Side-chain replacements in a nanobody against a plasmid stabilization system protein

The target was the plasmid stabilization system protein from Lacipirellulaceae.

Target sequence: MTFSIELLPRAQGDFEVMFSYLWKRSPEGAESWRQAFELATKRLKTNPLSCGLAPENKHFVFELRQLLFKTRYGRTYRAVFRIDESRVSIFRLCGPGQAPLSLDEIPYR

Starting nanobody, numbered sequentially along the chain: EVQLVESGGGLVQPGGSLRLSCAASGFNVLFAVVAWFRQAPGKEREGVSGIQALFGDTYYADSVKGRFTISSDNAKNTVYLQMNSLRPEDTAVYYCARPKRTGDINLGPSDVAYWGKGTLVTVSS

Folding the sequences together gives this model.
Amino acid sequence: MTFSIELLPRAQGDFEVMFSYLWKRSPEGAESWRQAFELATKRLKTNPLSCGLAPENKHFVFELRQLLFKTRYGRTYRAVFRIDESRVSIFRLCGPGQAPLSLDEIPYR
Amino acid sequence: EVQLVESGGGLVQPGGSLRLSCAASGFNVLFAVVAWFRQAPGKEREGVSGIQALFGDTYYADSVKGRFTISSDNAKNTVYLQMNSLRPEDTAVYYCARPKRTGDINLGPSDVAYWGKGTLVTVSS
């Protein structure tokens, strides 16, 4: 079974902020990060249930999961997402050491 | 305002090649799904190809697999359709399209929110 993936507006903003930050330090590092994100999301297309529950999960009536990814030399990032039938919606991206999101930082669907 | 402007259509002999361009404005192609449709005279508009650039996903109708390649240049906010080994049955007006919802790349016409004006491709001897 193949899932469709959408990146919701707040997550698009998160992506842009992270990519720009990394680009200023190293264009090669930013591109490597983008490729790591792309590769990691292949797991969401085929087996999103293999991703563990997000720490934010206990504050919501629906199940939140997280996809962890990193570059070869980088720290771990995470994508916070929900599964709805055959669709994966990525709500937010979080950087290394970022605290779990509060209720108002995850948009309702 | 969302706009999609197609270019690159023309007359070409069977076996020839053309590259269509879809210049987008009002949204970021990187975060979108963009698709090509075509409509031959007397027929319904049909999906040809789609791309979801951020995730590296592409879709092709069976009739064009191996001959057509969809791609994007995110810096130019433009989507391309490289059409090789063209056949007379590829003759149609080609439309660039953006769906109502992101995520799905195999689209029907009812899934589309925004259409371009189209560019004519004629494949004839």
């Amino acid at each position: 079974m193949t899932f469709s993936i959408e990146l919701l507006p707040r997550a698009q903003g998160d992506f842009e902020v992270m990519f720009s930050y990394l680009w200023k330090r190293s264009p090669e590092g930013a591109e490597s990060w983008r490729q790591a994100f792309e590769l990691a999301t292949k797991r969401l297309k085929t087996n999103p249930l293999s991703c563990g529950l997000a720490p934010e999960n206990k504050h919501f009536v629906f199940e939140l999961r997280q996809l962890l990814f990193k570059t070869r030399y980088g720290r771990t990032y995470r994508a916070v997402f929900r599964i709805d039938e055959s669709r994966v919606s990525i709500f937010r991206l979080c950087g290394p050491g970022q605290a779990p999101l509060s209720l108002d930082e995850i948009p309702y669907r | 305002e969302v706009q999609l402007v197609e270019s690159g259509g023309g007359l070409v002999q069977p076996g020839g090649s053309l590259r269509l361009s879809c210049a987008a404005s009002g949204f970021n192609v990187l975060f979108a799904v963009v698709a090509w449709f075509r409509q031959a005279p007397g027929k319904e508009r049909e999906g040809v190809s789609g791309i979801q650039a951020l995730f590296g996903d592409t879709y092709y109708a069976d009739s064009v697999k191996g001959r057509f390649t969809i791609s994007s240049d995110n810096a130019k906010n433009t989507v391309y359709l490289q059409m090789n080994s063209l056949r007379p049955e590829d003759t149609a007006v080609y439309y660039c399209a953006r769906p109502k919802r992101t995520g799905d790349i195999n689209l029907g016409p009812s899934d589309v929110a925004y259409w371009g004006k189209g560019t004519l491709v004629t494949v004839s001897s």

All structures and binding effects described here were computed, and none was measured.

The first candidate changed arginine 101 to glycine in CDR3, and predicted binding went down. Arg101 had formed a salt bridge with target Glu6 and rested against target Arg87 despite their shared charge. Glycine made no lasting contact, suggesting that these interactions had outweighed the repulsion. The starting nanobody remained the working design.

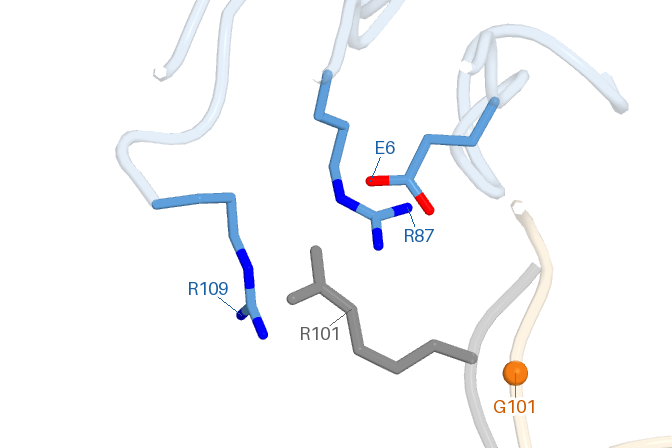
Arginine 101 to glycine, with the old side chain gray, the replacement orange, and target Glu6, Arg87 and Arg109 blue. Here and below, any dashes link polar atoms that lie close in one sampled model; the text follows the consensus of the predictions, so the two can differ.

Changing phenylalanine 31 to serine in CDR1 and phenylalanine 55 to leucine in CDR2 placed predicted binding far below the working design. Phe31 had lain against target Leu7, Gln12, Phe15 and Glu16, whereas serine only hydrogen-bonded to Glu16. Leu55 retained target Ile5, Phe37 and Thr41 but lost Ile90 and a backbone hydrogen bond to Lys45. Reduced nonpolar burial probably contributed.

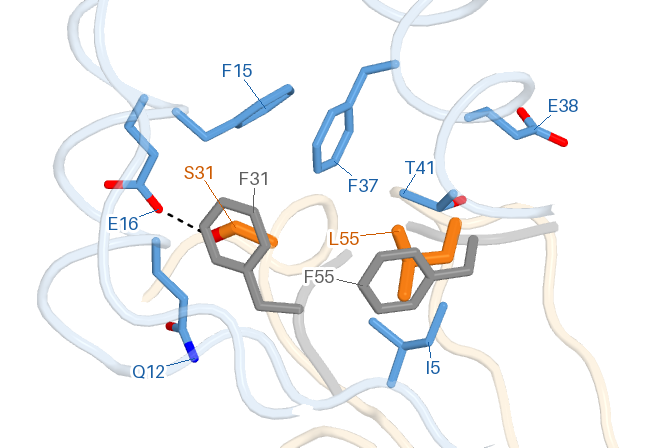
Phenylalanine 31 to serine and phenylalanine 55 to leucine, with target Ile5, Phe15, Glu16 and Phe37.

The candidate combining leucine 30 to phenylalanine in CDR1 with glycine 103 to methionine in CDR3 showed much poorer predicted binding. Leu30 had only grazed target Phe15, and Gly103 target Ser4, Ile5 and Arg87. The new complex could not be modelled reliably, so neither replacement could be singled out.

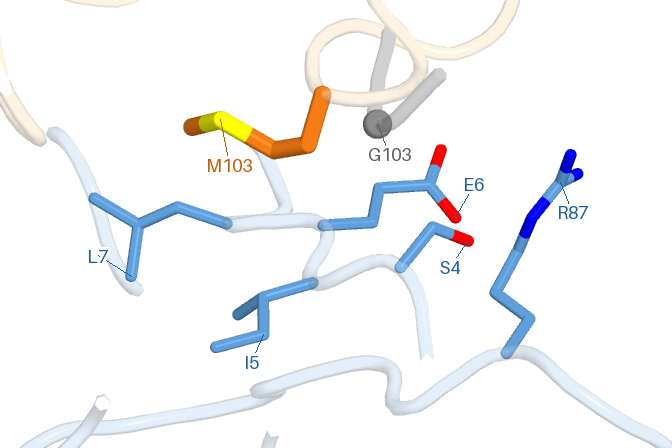
Glycine 103 to methionine, with target Ser4, Ile5 and Arg87.

For glutamine 52 to histidine in CDR2 with arginine 101 to aspartate, the prediction was sharply reduced binding. Gln52 had hydrogen-bonded to the backbone of target Ile5, and Arg101 had paired with target Glu6. Aspartate might repel that glutamate, but the candidate's position on the target was uncertain.

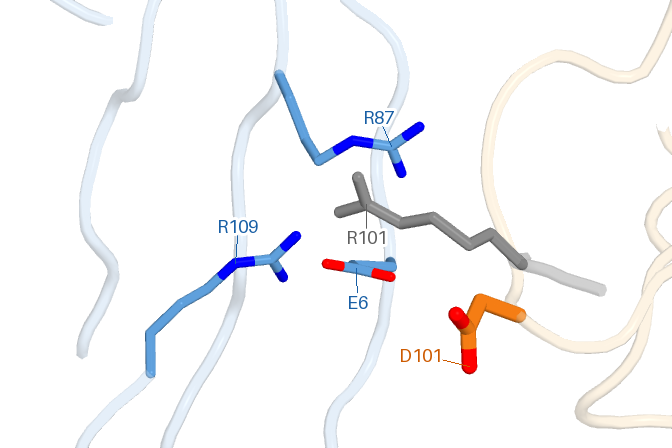
Arginine 101 to aspartate, overlaid on the earlier pose, with target Glu6 and Arg87.

Changing glycine 103 to aspartate appeared neutral in the calculations and was not carried forward. Asp103 hydrogen-bonded to target Ser4 and formed a salt bridge with target Arg87, but lay against the similarly charged target Glu6. Binder Arg101 lost its salt bridge, and binder Thr102 its backbone hydrogen bond to Arg87, so gains and losses plausibly cancelled.

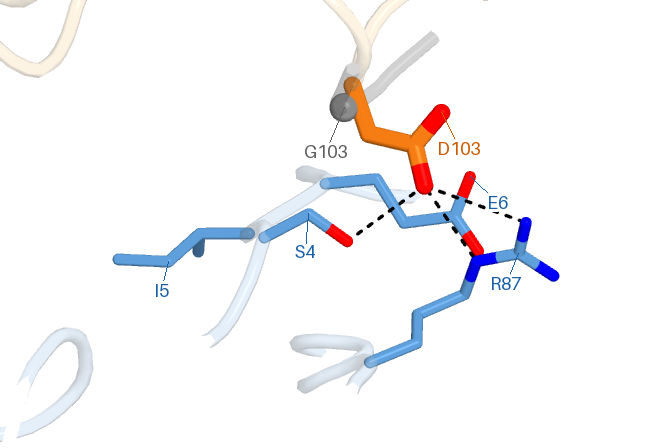
Glycine 103 to aspartate, with target Ser4, Glu6 and Arg87.

With phenylalanine 31 to tyrosine and leucine 54 to proline, predicted binding fell steeply. Leu54, in CDR2, had shared target Leu7 and Phe15 with Phe31 and also reached target Phe37. No dependable structure emerged, leaving open whether proline distorted the loop or the tyrosine hydroxyl fitted poorly.

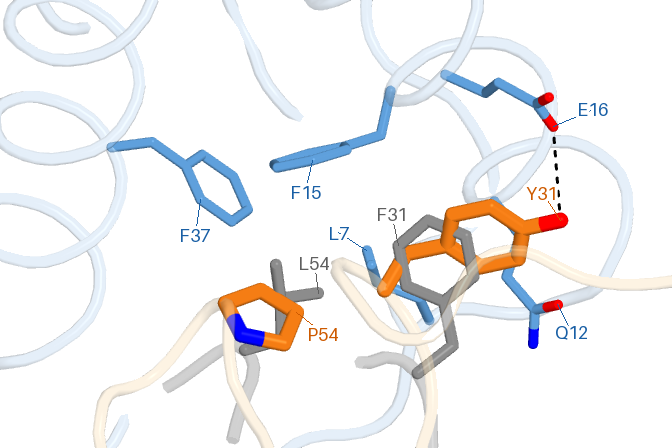
Phenylalanine 31 to tyrosine and leucine 54 to proline, with target Leu7, Phe15 and Phe37.

Modelling of aspartate 104 to tryptophan in CDR3 placed it below the working design. Asp104 had made a hydrogen bond to target Ser4 and a salt bridge with target Arg87, while the uncharged ring found no stable partner. A new hydrogen bond from binder Thr102 to Arg87 apparently did not compensate.

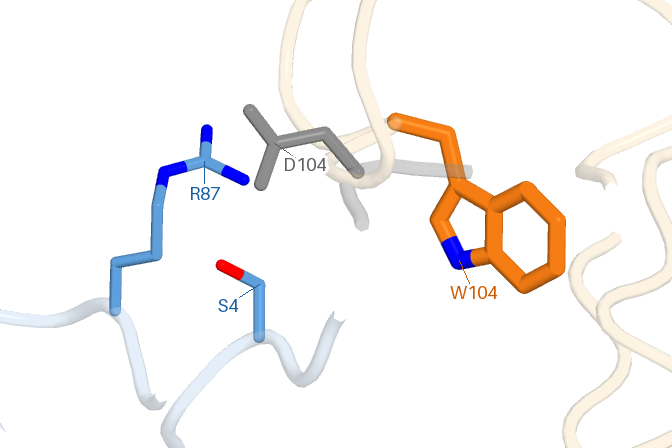
Aspartate 104 to tryptophan, with target Ser4 and Arg87.

The candidate carrying phenylalanine 31 to isoleucine and aspartate 57 to glutamine showed much poorer computed binding. Ile31 touched the same target residues as phenylalanine, but Gln57, in CDR2, gave up a salt bridge with target Lys45. Binder Gln52 also lost its bond to the target backbone. These polar losses could explain the decline, although isoleucine's fit was not tested separately.

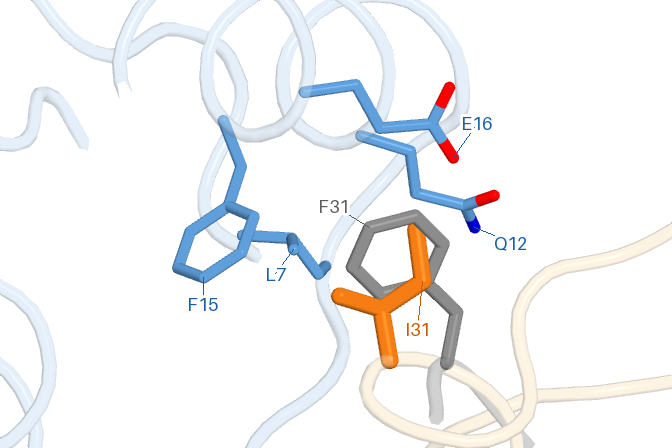
Phenylalanine 31 to isoleucine, with target Leu7, Gln12, Phe15 and Glu16.

For phenylalanine 31 to leucine with phenylalanine 55 to methionine, the prediction was enhanced binding, and this candidate became the working design. Leu31 stayed against target Leu7, Gln12 and Phe15. Met55 lay along target Ile5, Thr41 and Lys45, giving up Phe37 and Ile90. Nearby, binder Asn28 gained a hydrogen bond to target Glu16, binder Leu30 reached target Arg34, and binder Leu54 exchanged target Leu7 and Phe15 for Glu38. Smaller, still nonpolar side chains may have let the loops settle better, but neither replacement could be credited alone.

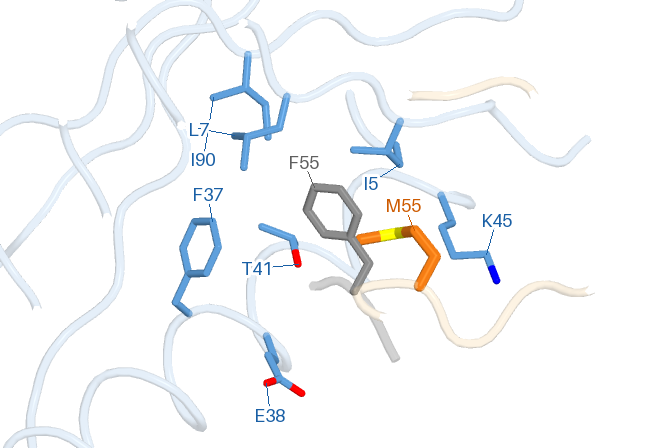
Phenylalanine 55 to methionine, with target Ile5, Phe37, Thr41, Lys45 and Ile90.

Changing leucine 30 to phenylalanine alone appeared to boost modelled binding and was added to the working design. Leucine had rested only on target Arg34, whereas the ring spanned target Phe15, Arg34 and Glu38, probably covering more of the helical surface. Its earlier poor showing may therefore have reflected the accompanying methionine 103 or the different residues then at binder positions 31 and 55.

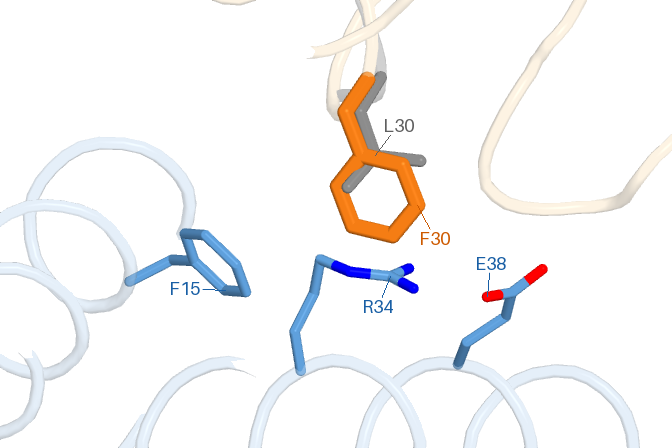
Leucine 30 to phenylalanine, with target Phe15, Arg34 and Glu38.

With phenylalanine 30 to glycine and arginine 101 to lysine, predicted binding dropped sharply. Glycine removed the ring that had covered the target helices, while lysine kept the charge that had paired with target Glu6 but shortened its reach. The model was too uncertain to show which contacts survived.

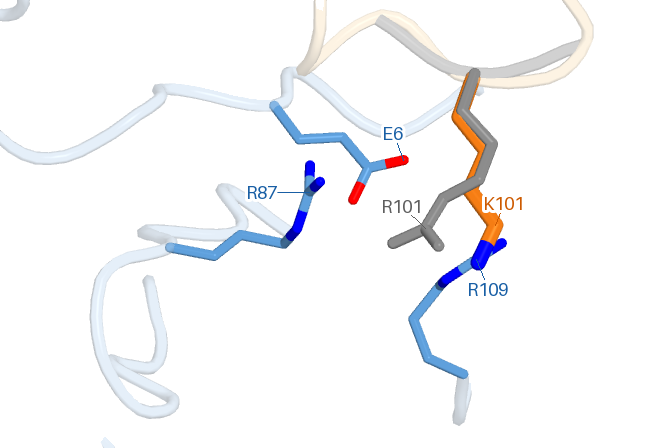
Arginine 101 to lysine, overlaid on the earlier pose, with target Glu6 and Arg87.

Modelling of leucine 54 to asparagine placed it far below the working design. Leucine had pressed against target Phe37 and Glu38, which asparagine merely brushed, and binder Met55 lost contact with target Lys42. A polar amide seemed a poor substitute for hydrocarbon beside the target's aromatic ring.

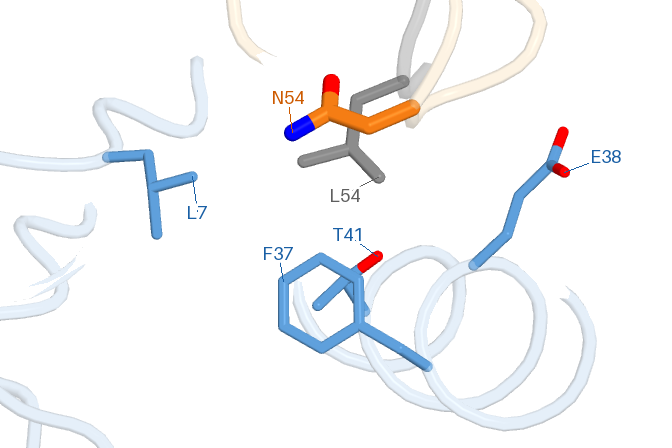
Leucine 54 to asparagine, with target Leu7, Phe37, Glu38 and Thr41.

The glycine 103 to proline candidate showed much poorer predicted binding. Glycine had skimmed target Ser4, Ile5, Glu6 and Arg87, and proline held no consistent contact. Binder Thr102 lost its hydrogen bond to the backbone of target Leu7, and binder Asp104 its salt bridge with target Arg87. Proline's constrained backbone probably pulled these neighbours out of position.

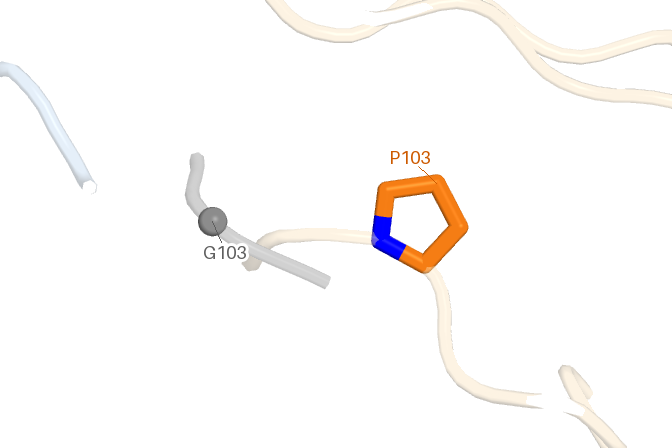
Glycine 103 to proline, with the earlier binder overlaid on the new pose and no target residue near enough to draw.

For glycine 56 to histidine in CDR2 with glycine 103 to glutamate, the prediction was greatly reduced binding. Both glycines had made only light contact. His56 engaged target Glu38 and Lys42, while Glu103 formed a salt bridge with target Arg87 and binder Asp104 lost its own. That loss, or Glu103's closeness to target Glu6, may have mattered, but the contacts did not fully explain so large a decline.

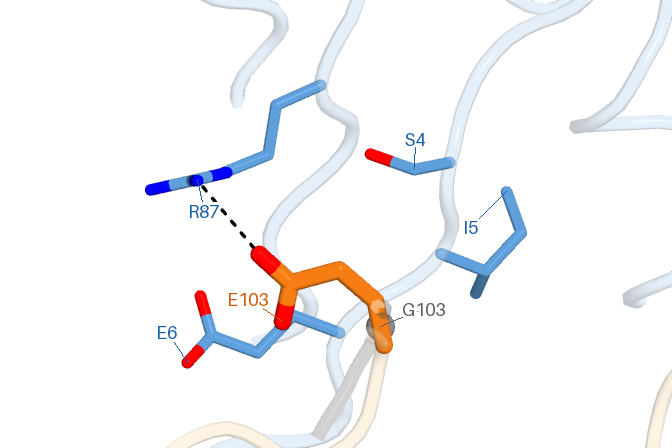
Glycine 103 to glutamate, with target Ser4, Glu6 and Arg87.

Changing leucine 54 to glutamate and glycine 103 to serine appeared to compromise computed binding severely. No reliable arrangement of the complex was found. Because Leu54 had contacted target Phe37 and Glu38, glutamate could have put a charge beside both a nonpolar ring and another acid. Serine's share was unknown.

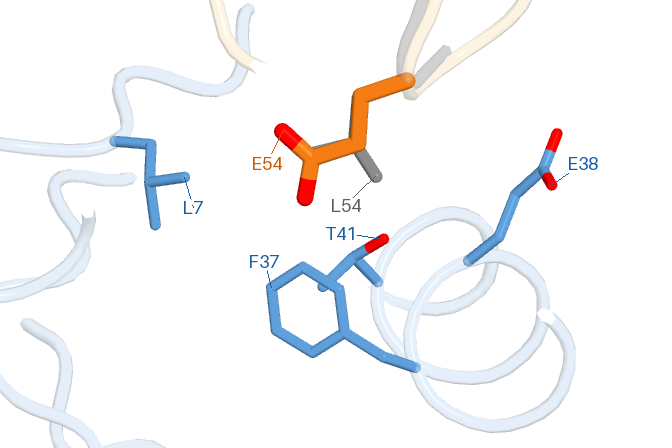
Leucine 54 to glutamate, overlaid on the earlier pose, with target Phe37 and Glu38.

With phenylalanine 30 to asparagine and aspartate 57 to threonine, predicted binding went far down. The replacements removed the ring against target Phe15, Arg34 and Glu38 and the charge paired with target Lys45. Either loss could have contributed, and the new contacts could not be assigned with confidence.

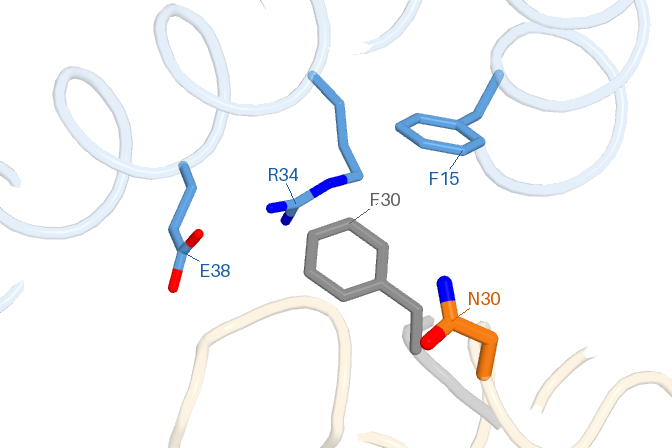
Phenylalanine 30 to asparagine, with target Phe15, Arg34 and Glu38.

Modelling of threonine 102 to alanine with glycine 103 to arginine placed the candidate far below the working design. Thr102 had rested on target Glu6 and hydrogen-bonded to the backbone of target Leu7, whereas alanine, lacking the hydroxyl, made only glancing contact. Arg103 reached Glu6 but brought positive charge near target Arg87, possibly adding repulsion to the lost bond.

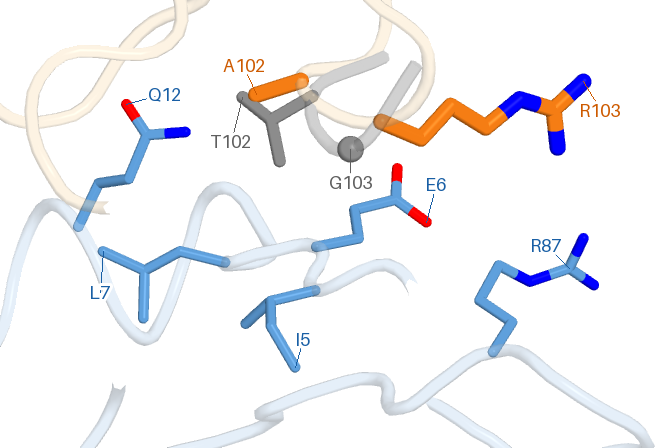
Threonine 102 to alanine and glycine 103 to arginine, with target Glu6, Leu7 and Arg87.

The best design overall carried leucine 30 to phenylalanine, phenylalanine 31 to leucine and phenylalanine 55 to methionine. It was predicted to bind better than the starting nanobody, with a confidently modelled interface.

Final sequence: EVQLVESGGGLVQPGGSLRLSCAASGFNVFLAVVAWFRQAPGKEREGVSGIQALMGDTYYADSVKGRFTISSDNAKNTVYLQMNSLRPEDTAVYYCARPKRTGDINLGPSDVAYWGKGTLVTVSS

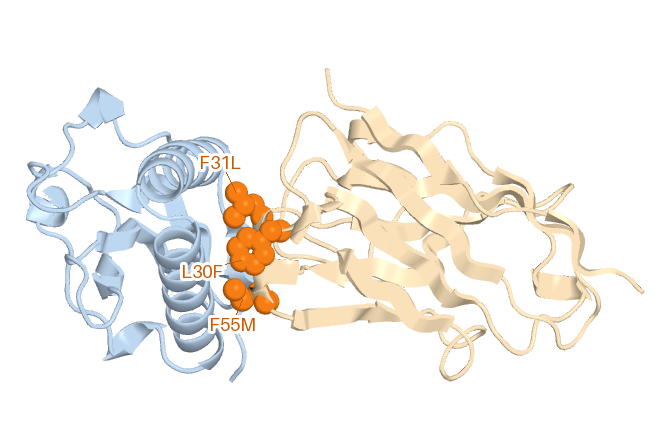
The final complex, with the target pale blue, the binder pale orange and the replaced side chains as orange spheres.

Toward the target's helices and neighbouring Ile5 and Leu7, the predictions favored nonpolar binder side chains: an aromatic ring at 30, leucine at 54, and leucine at 31 together with methionine at 55. Around these, the favored design had polar pairings of binder Asn28 with target Glu16, binder Gln52 with the target Ile5 backbone, and binder Asp57 with target Lys45.

Along the target's strands, the predictions favored retaining binder Arg101 for target Glu6, binder Thr102 for the target Leu7 backbone, and binder Asp104 for target Arg87. Nothing tried improved on glycine at binder position 103, and only aspartate roughly matched it. The predictions argued against proline there, a polar residue at 54, and removal of the charged side chains at 101 or 104. Small or polar residues at 30 and 31 and long side chains at 103 also looked unfavorable, though only in combined replacements.